User: A glutamate on a strand, flanked by a helix and leucine-bearing loops, marks this site on a hydrogenase from Bacillota. How do mutations in a nanobody change its fit there?
Target: MRREKVVVLGCGNLLAGDDGVGIEVLRRLEEEGVPPGVALVEAGAPGLGLLDFMVGAERVVIVDAVAGGGPPGEVVRWREEEIPAVRGRALTVHDVGIREALAWGRRAAPGAMPREVVVIGIRVAGTEAWHMGLSPAVAAAVPEAARRVRAEIERRPGAS
Starting nanobody: QVQLQESGGGLVQAGGSLRLSCAASGTTVSNKNMGWYRQAPGKERELVAGISGSGSTKYADSVKGRFTISRDNAKNTVYLQMNSLKPEDTAVYYCAVQAPRSPRSRIAYVYWGQGTQVTVSS

Backbone model:
């Protein structure tokens, strides 16, 4: 398998309502298709295990639910240094915060880490959603989130 | 092909206990998000208990302190220990797993078992 230029990592728990939004964005991107050199990957491992999906990638785009900070369905973009400390939600693979995992990887294996990491976050009401499927506001955000991920895929490193 | 088979349901008196089992094939249960849901007649299916790939657990408020989800990787099985059962726990209980559909896709889907009936008599 060829080394990937961009890896899009979808995070989340489809069994926990809006926490599944990152995976739903990946499904949409897969249906639409992505260019050669781009991989769509579900990150199923615990927080530090997320790093295993980044090895060998030039750039990584993480797609994930983000609790708080704005109305549900808002799509946000964070550069690596802008990622807030986010405590994991129950039933999700990202119980360890993305920021903390990346910092650890940069300290422990700097040469293996990608040159750039960007997060496309979808705001959720966030806690204790005990139903399958996305809330209407979060479901409505999936097309925009997918467009924002495509913009990252097409962006040249360092241009923004 | 991912398949899930529930077992361990049945009729039990209020205050009793049952242990449900969910045997998986076509995937491993380790490092997977899995859960137990239930559906009573005329109601929507609701999450009862979940266990994340990292081992974190979560419970519906109605079952906290009474139900325990656990995973046995060697047997490729997830369990739901149900204690102090109440008539309101009567439902069909379903196991679910978030697992990839194919190696090439790597995009996860939710797979369901066929369900096992739990009936709690007063």
């Amino acid at each position: 398998m060829r080394r990937e230029k961009v890896v899009v990592l979808g995070c989340g728990n489809l069994l926990a309502g809006d926490d599944g939004v990152g995976i739903e964005v990946l499904r949409r991107l897969e249906e639409e298709g992505v260019p050669p050199g781009v991989a769509l990957v579900e990150a199923g491992a615990p927080g530090l295990g997320l790093l295993d999906f980044m090895v060998g990638a030039e750039r990584v785009v993480i797609v994930d639910a983000v609790a708080g900070g704005g109305p549900p369905g808002e799509v946000v973009r964070w550069r690596e240094e802008e990622i807030p400390a986010v405590r994991g939600r129950a039933l999700t693979v990202h119980d360890v915060g993305i920021r903390e995992a990346l910092a650890w990887g940069r300290r422990a294996a700097p040469g293996a880490m990608p040159r750039e990491v960007v997060v496309i976050g979808i705001r959720v009401a966030g806690t204790e959603a005990w139903h399958m499927g996305l809330s209407p506001a979060v479901a409505a955000a999936v097309p925009e989130a997918a467009r924002r991920v495509r913009a990252e895929i097409e962006r040249r490193p360092g241009a923004s | 092909q991912v398949q899930l088979q529930e077992s361990g349901g049945g009729l039990v008196q209020a205050g009793g206990s049952l242990r449900l089992s969910c045997a998986a094939s076509g995937t491993t249960v380790s490092n997977k998000n899995m859960g137990w849901y239930r559906q009573a007649p005329g109601k929507e299916r609701e999450l009862v208990a979940g266990i994340s790939g990292s081992g974190s657990t979560k419970y519906a408020d109605s079952v906290k302190g009474r139900f325990t989800i656990s995973r046995d990787n060697a047997k490729n099985t997830v369990y739901l220990q149900m204690n102090s059962l109440k008539p309101e726990d009567t439902a069909v209980y379903y196991c679910a797993v978030q697992a990839p559909r194919s190696p090439r896709s790597r995009i996860a889907y939710v797979y369901w078992g066929q369900g096992t009936q739990v009936t709690v008599s007063s």

Reply: Every structure and outcome here is computed, not measured. Numbering runs sequentially along each chain, not by an antibody scheme.

The nanobody's CDR3 lies across the target's Glu42, Leu14 and the helix carrying Arg27 and Glu30. Framework residues Tyr37, Leu47 and Trp112 cover the target's Leu15, Trp130 and Met132, while Lys58 in CDR2 forms a salt bridge with target Glu128.

User: What do S105P and A108Y do together?

Reply: In CDR3, Ser105 hydrogen-bonds to target Glu30, and Ala108 grazes target Leu14, Ile23, Arg27 and Glu42. The mutant scores far below the start, with no reliable placement. Proline removes a hydroxyl and tyrosine adds bulk; either could be responsible.

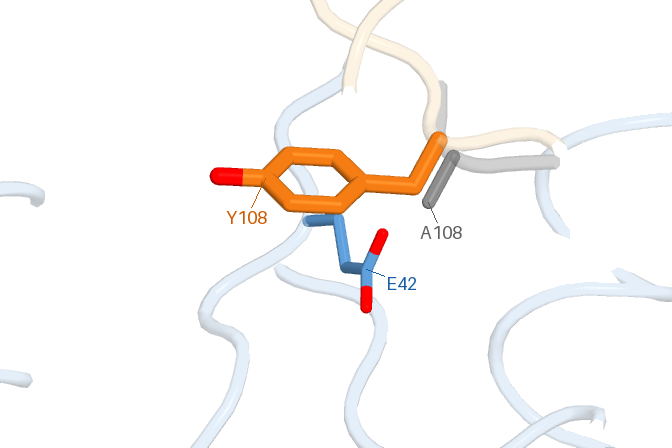
A108Y beside target Glu42, with the old side chain gray, the new one orange and the target blue. The close-ups each come from a single predicted structure, whose polar contacts are dashed; some don't hold up in repeat predictions, and the text doesn't count them.

User: And Y59F with Q98M?

Reply: Tyr59 in CDR2 brushes target Trp130. Gln98 in CDR3 rests on target Leu14 and hydrogen-bonds to Glu42 and the Gly12 and Leu14 backbones. This pair scores below the start, its position uncertain. Methionine cannot replace those bonds, a plausible but unisolated cause.

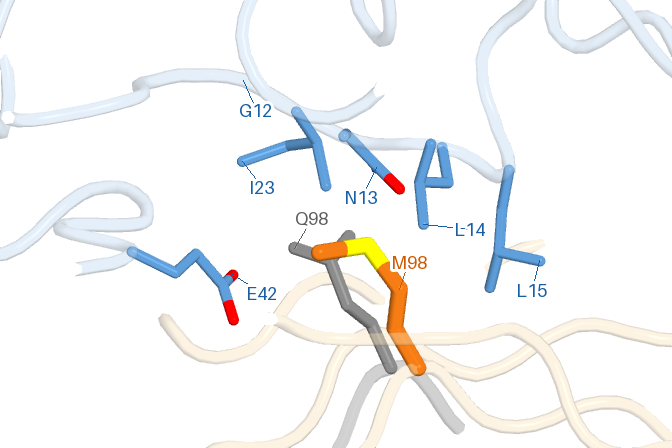
Q98M among target Gly12, Leu14 and Glu42.

User: How about G35E and R106K?

Reply: Gly35 in CDR1 skims target Leu15, and Arg106 in CDR3 skims target Leu40, Val41 and Glu42. The score falls far below the start, and no dependable pose emerges. A carboxylate beside leucine may be costly, though either mutation could matter.

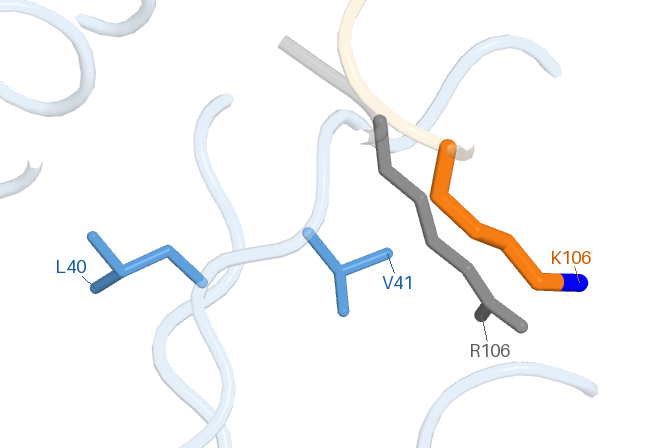
R106K, overlaid on the earlier pose, near target Leu40 and Val41.

User: What happens with Y109K?

Reply: Tyr109 in CDR3 leans on target Arg27. The mutant scores above the start and is carried forward. Lysine only grazes target Leu14, but the nanobody's Arg101 gains a salt bridge to Glu30 and Ala108 a backbone hydrogen bond to Glu42. Removing the ring may let the loop settle.

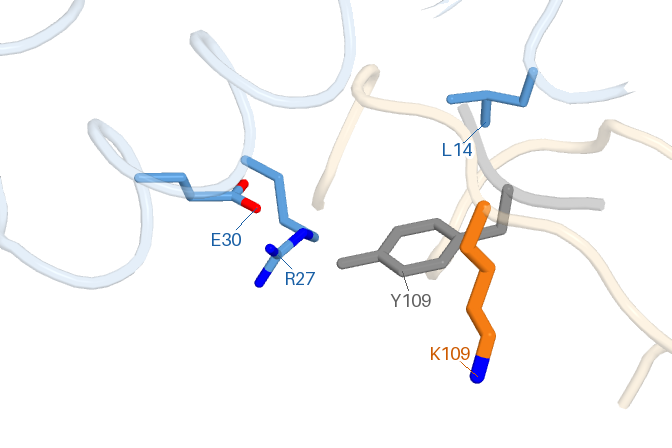
Y109K near target Leu14, Arg27 and Glu30.

User: What about N33D?

Reply: Asn33 in CDR1 sits against target Asn13. Aspartate scores far below the best design so far, leaving the docking unresolved. The shape hardly changes, so the negative charge or lost hydrogen-bond donor is probably responsible.

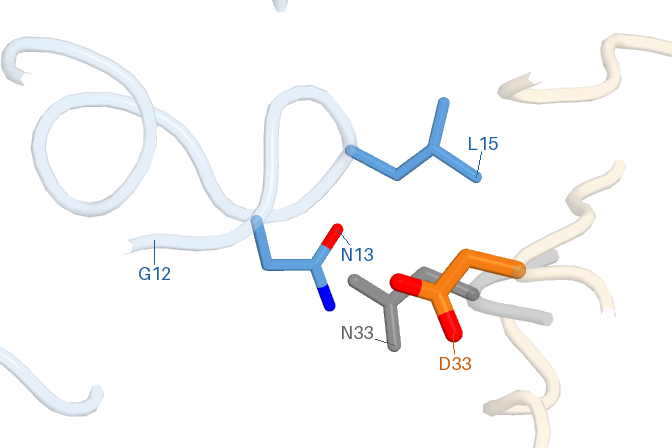
N33D beside target Gly12, Asn13 and Leu15.

User: Suppose G50N and A108H are combined?

Reply: Gly50 in CDR2 lies lightly against target Trp130; Ala108 has its backbone bond to target Glu42. Together the mutations score far below the best design so far. Asn50 bonds to target Asn13 and His108 adds a bond to Glu42, but Gln98 loses its bond to target Gly12. Added bulk may displace an existing anchor.

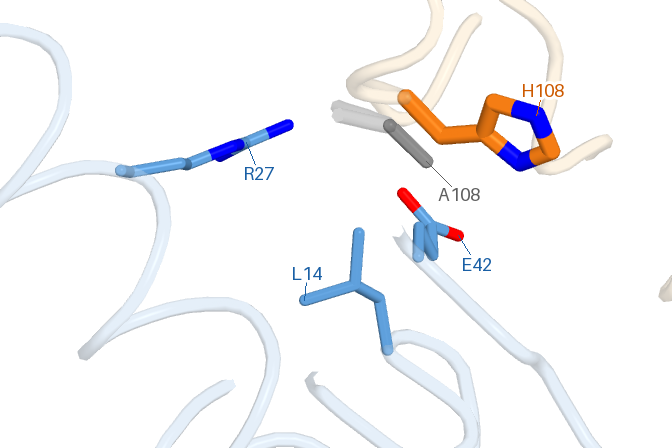
A108H near target Leu14, Arg27 and Glu42.

User: And A108G?

Reply: Ala108 holds target Glu42 through its backbone. Glycine scores above alanine and joins Y109K in the best design so far. The bond persists, so contacts don't explain the gain; extra room or backbone freedom might.

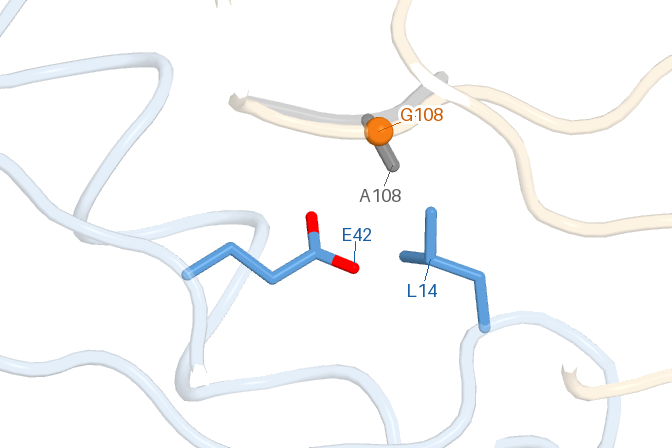
A108G beside target Leu14 and Glu42.

User: What does G108L do?

Reply: It replaces the glycine bonded to target Glu42. Leucine scores far below glycine. It presses on Glu42 and adds a backbone bond to target Arg27, yet Gln98 loses its bond to Glu42. Despite further new contacts nearby, the bulk seems to disturb a more valuable arrangement.

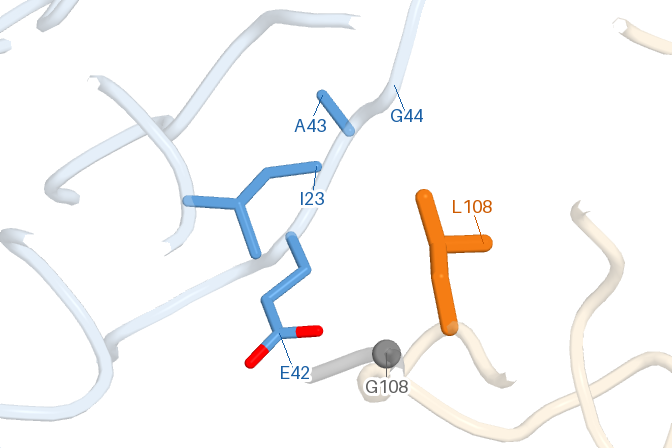
G108L among target Ile23, Glu42, Ala43 and Gly44.

User: How do N33R and G108M fare?

Reply: Asn33 now touches target Asn13 and bonds to the Gly12 backbone, while Gly108 bonds to target Glu42. This mutant lands far below the best design so far and cannot be placed with confidence. Both side chains grow, so either may crowd the interface.

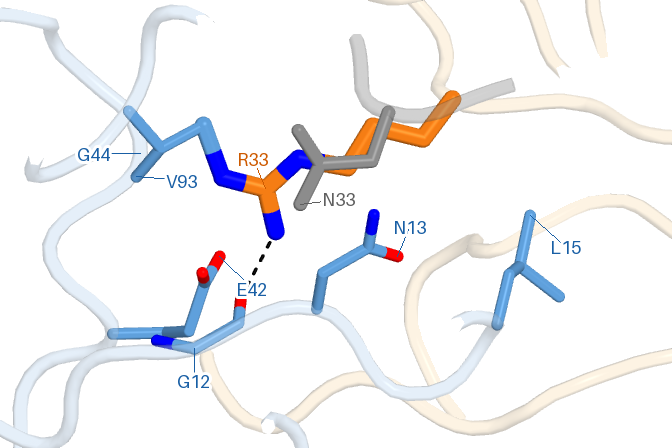
N33R near target Gly12, Asn13 and Glu42.

User: What about G53A?

Reply: Gly53 in CDR2 makes no lasting target contact. Alanine scores about level with it and is not kept. It brushes target Gly44, and the nanobody's Ile107 picks up target Leu40. This edge apparently has room for a methyl group.

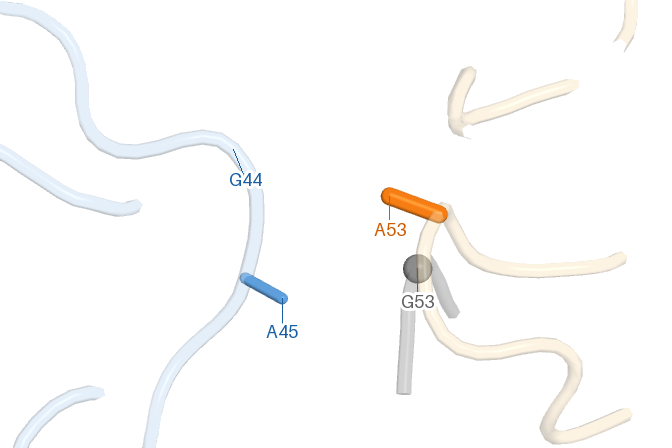
G53A near target Gly44 and Ala45.

User: And I107K?

Reply: Ile107 in CDR3 nestles against Leu26, Arg27 and Glu30 on the target helix. With lysine, the score drops far below the best design so far and the pose becomes uncertain. Although Glu30 offers an opposite charge, this patch probably needs compact nonpolar packing.

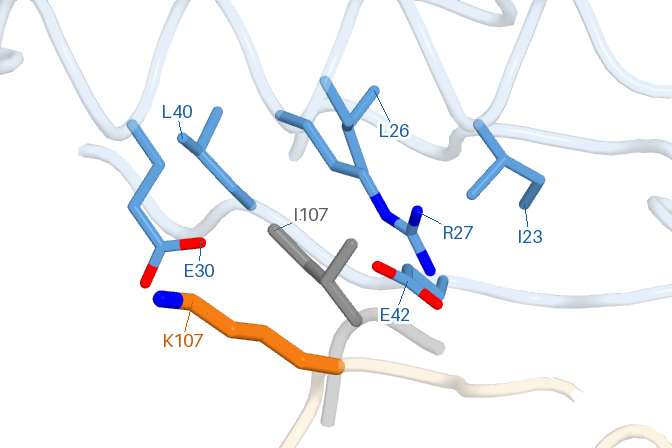
I107K among target Leu26, Arg27, Glu30 and Leu40.

User: Does S54T change anything?

Reply: Ser54 in CDR2 skims target Ala45 and His94. The score is essentially unchanged, so serine stays. Threonine just grazes Ala45, suggesting a peripheral position.

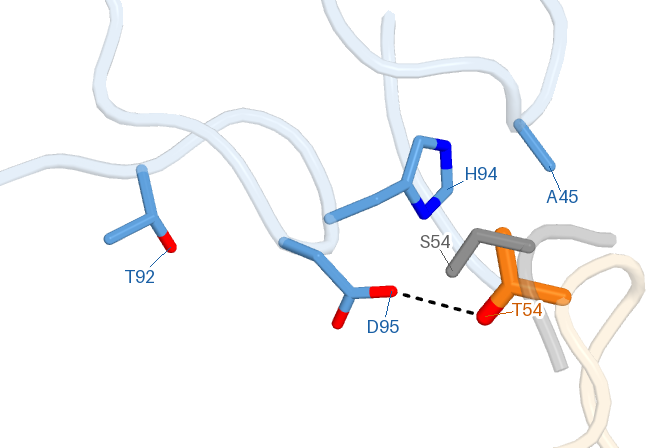
S54T near target Ala45 and His94.

User: What about R101H with R106S?

Reply: In CDR3, Arg101 now sits near the like-charged target Arg27, and Arg106 brushes target Glu42. The pair scores above the best design so far, and both are kept. His101 lies against target Glu30 and hydrogen-bonds to it, Ser106 bonds to the Glu42 backbone, and Ile107 reaches target Leu40. Less repulsion and closer-fitting polar groups may both help; their shares are unknown.

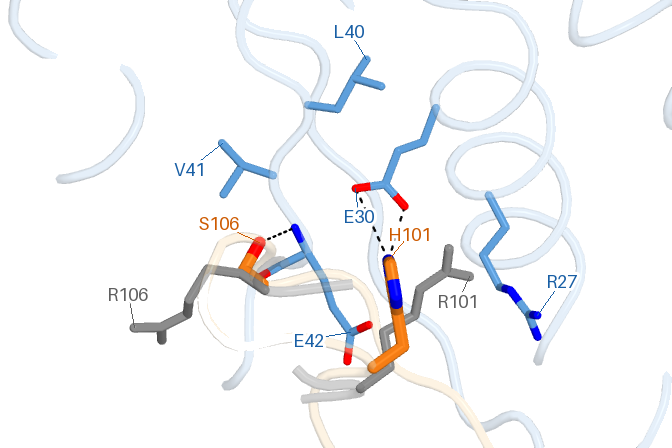
R101H and R106S near target Arg27, Glu30 and Glu42.

User: How does G35L fare?

Reply: Gly35 lightly touches target Leu15. Leucine scores far below it, without a trustworthy pose. Since the glutamate-containing mutant also fell, lack of space is a likelier explanation than charge alone.

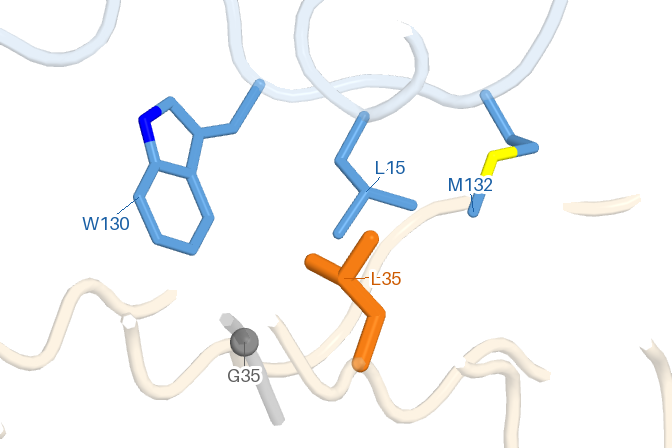
G35L near target Leu15, Trp130 and Met132.

User: And Q98E?

Reply: Gln98 links target Glu42 with the Gly12 and Leu14 backbones. The mutant scores far below the best design so far. Glutamate keeps the Leu14 contacts but loses the other bonds and puts negative charge beside Glu42; the Lys58 salt bridge also disappears. Like methionine, it lacks the amide donor this spot appears to need.

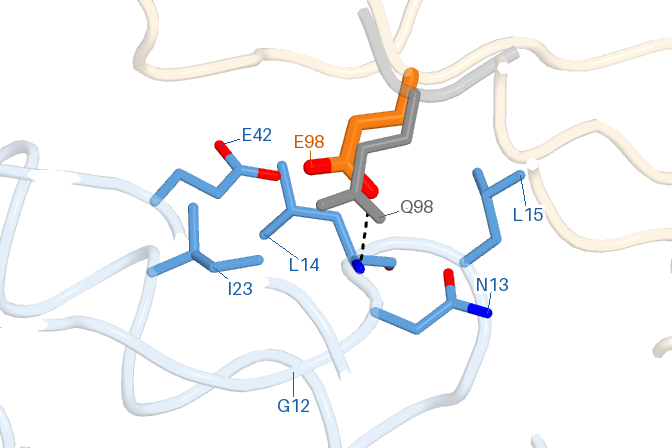
Q98E among target Gly12, Leu14 and Glu42.

User: What does G108L do with His101 and Ser106 present?

Reply: Gly108 still bonds to target Glu42 through its backbone. Leucine again scores far below glycine. It contacts target Arg27 and Glu42 as before, but Gln98 loses Glu42, His101 its bond to Glu30, and Lys58 its salt bridge. Crowding again seems to outweigh the new contacts.

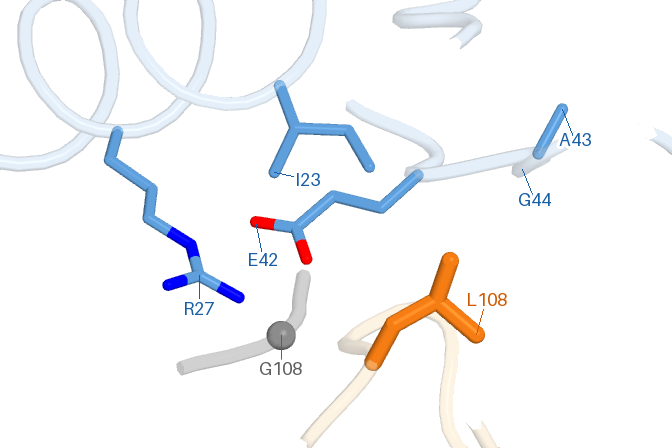
G108L near target Ile23, Arg27 and Glu42.

User: And Y59F with K109M?

Reply: Tyr59 grazes target Trp130, and Lys109 grazes target Leu14 and Arg27. The mutant scores on a par with the best design so far and is not adopted. Both replacements keep those light contacts. This suggests that lysine's charge is dispensable, and that Q98M caused the earlier drop with Y59F.

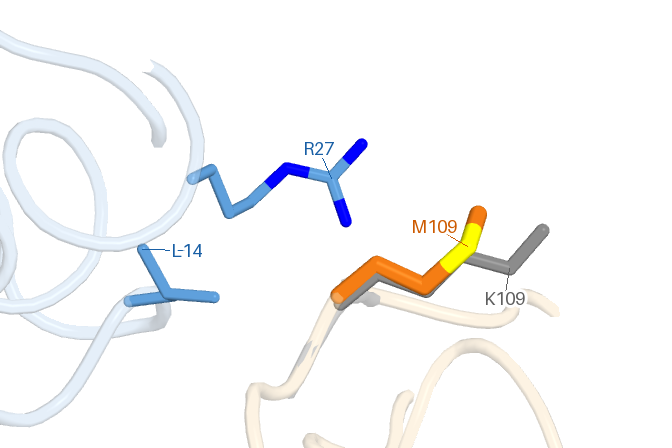
K109M beside target Leu14 and Arg27.

User: Which design is best overall?

Reply: The one carrying R101H, R106S, A108G and Y109K, all in CDR3. It scores far above the start, with a confidently predicted interface.
Final nanobody: QVQLQESGGGLVQAGGSLRLSCAASGTTVSNKNMGWYRQAPGKERELVAGISGSGSTKYADSVKGRFTISRDNAKNTVYLQMNSLKPEDTAVYYCAVQAPHSPRSSIGKVYWGQGTQVTVSS

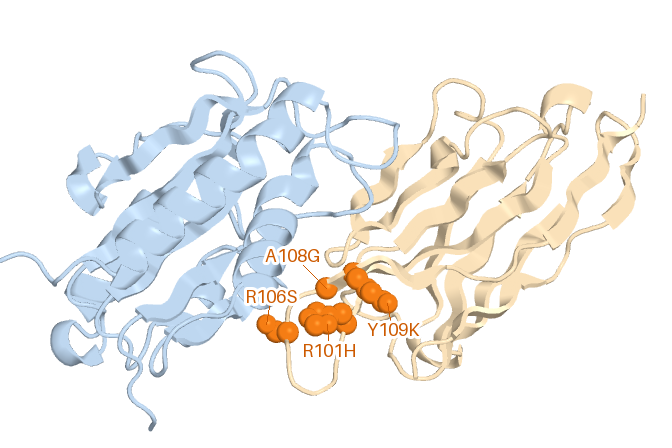
The final complex, with the target pale blue, the nanobody pale orange and changed side chains as orange spheres.

User: What does this target want from a binder?

Reply: The predictions favor hydrogen bonds around target Glu42, from the nanobody's Gln98 amide, Gly108 backbone and Ser106. On the target helix, they favor nonpolar Ile107, with His101 and Ser105 bonding to Glu30. Neutral Asn33 suits target Asn13. Tyr37, Leu47 and Trp112 cover the target's hydrophobic loop residues and Lys58 pairs with Glu128, although these four go untested.

Nanobody positions 53, 54 and 59 tolerate small changes, and 109 fares better with a flexible chain than with tyrosine. The predictions argue against bulk at 35 and 108, negative charge at 33 and 98, and lysine at 107. Extra contacts tend not to pay when they cost Gln98 its hydrogen bonds.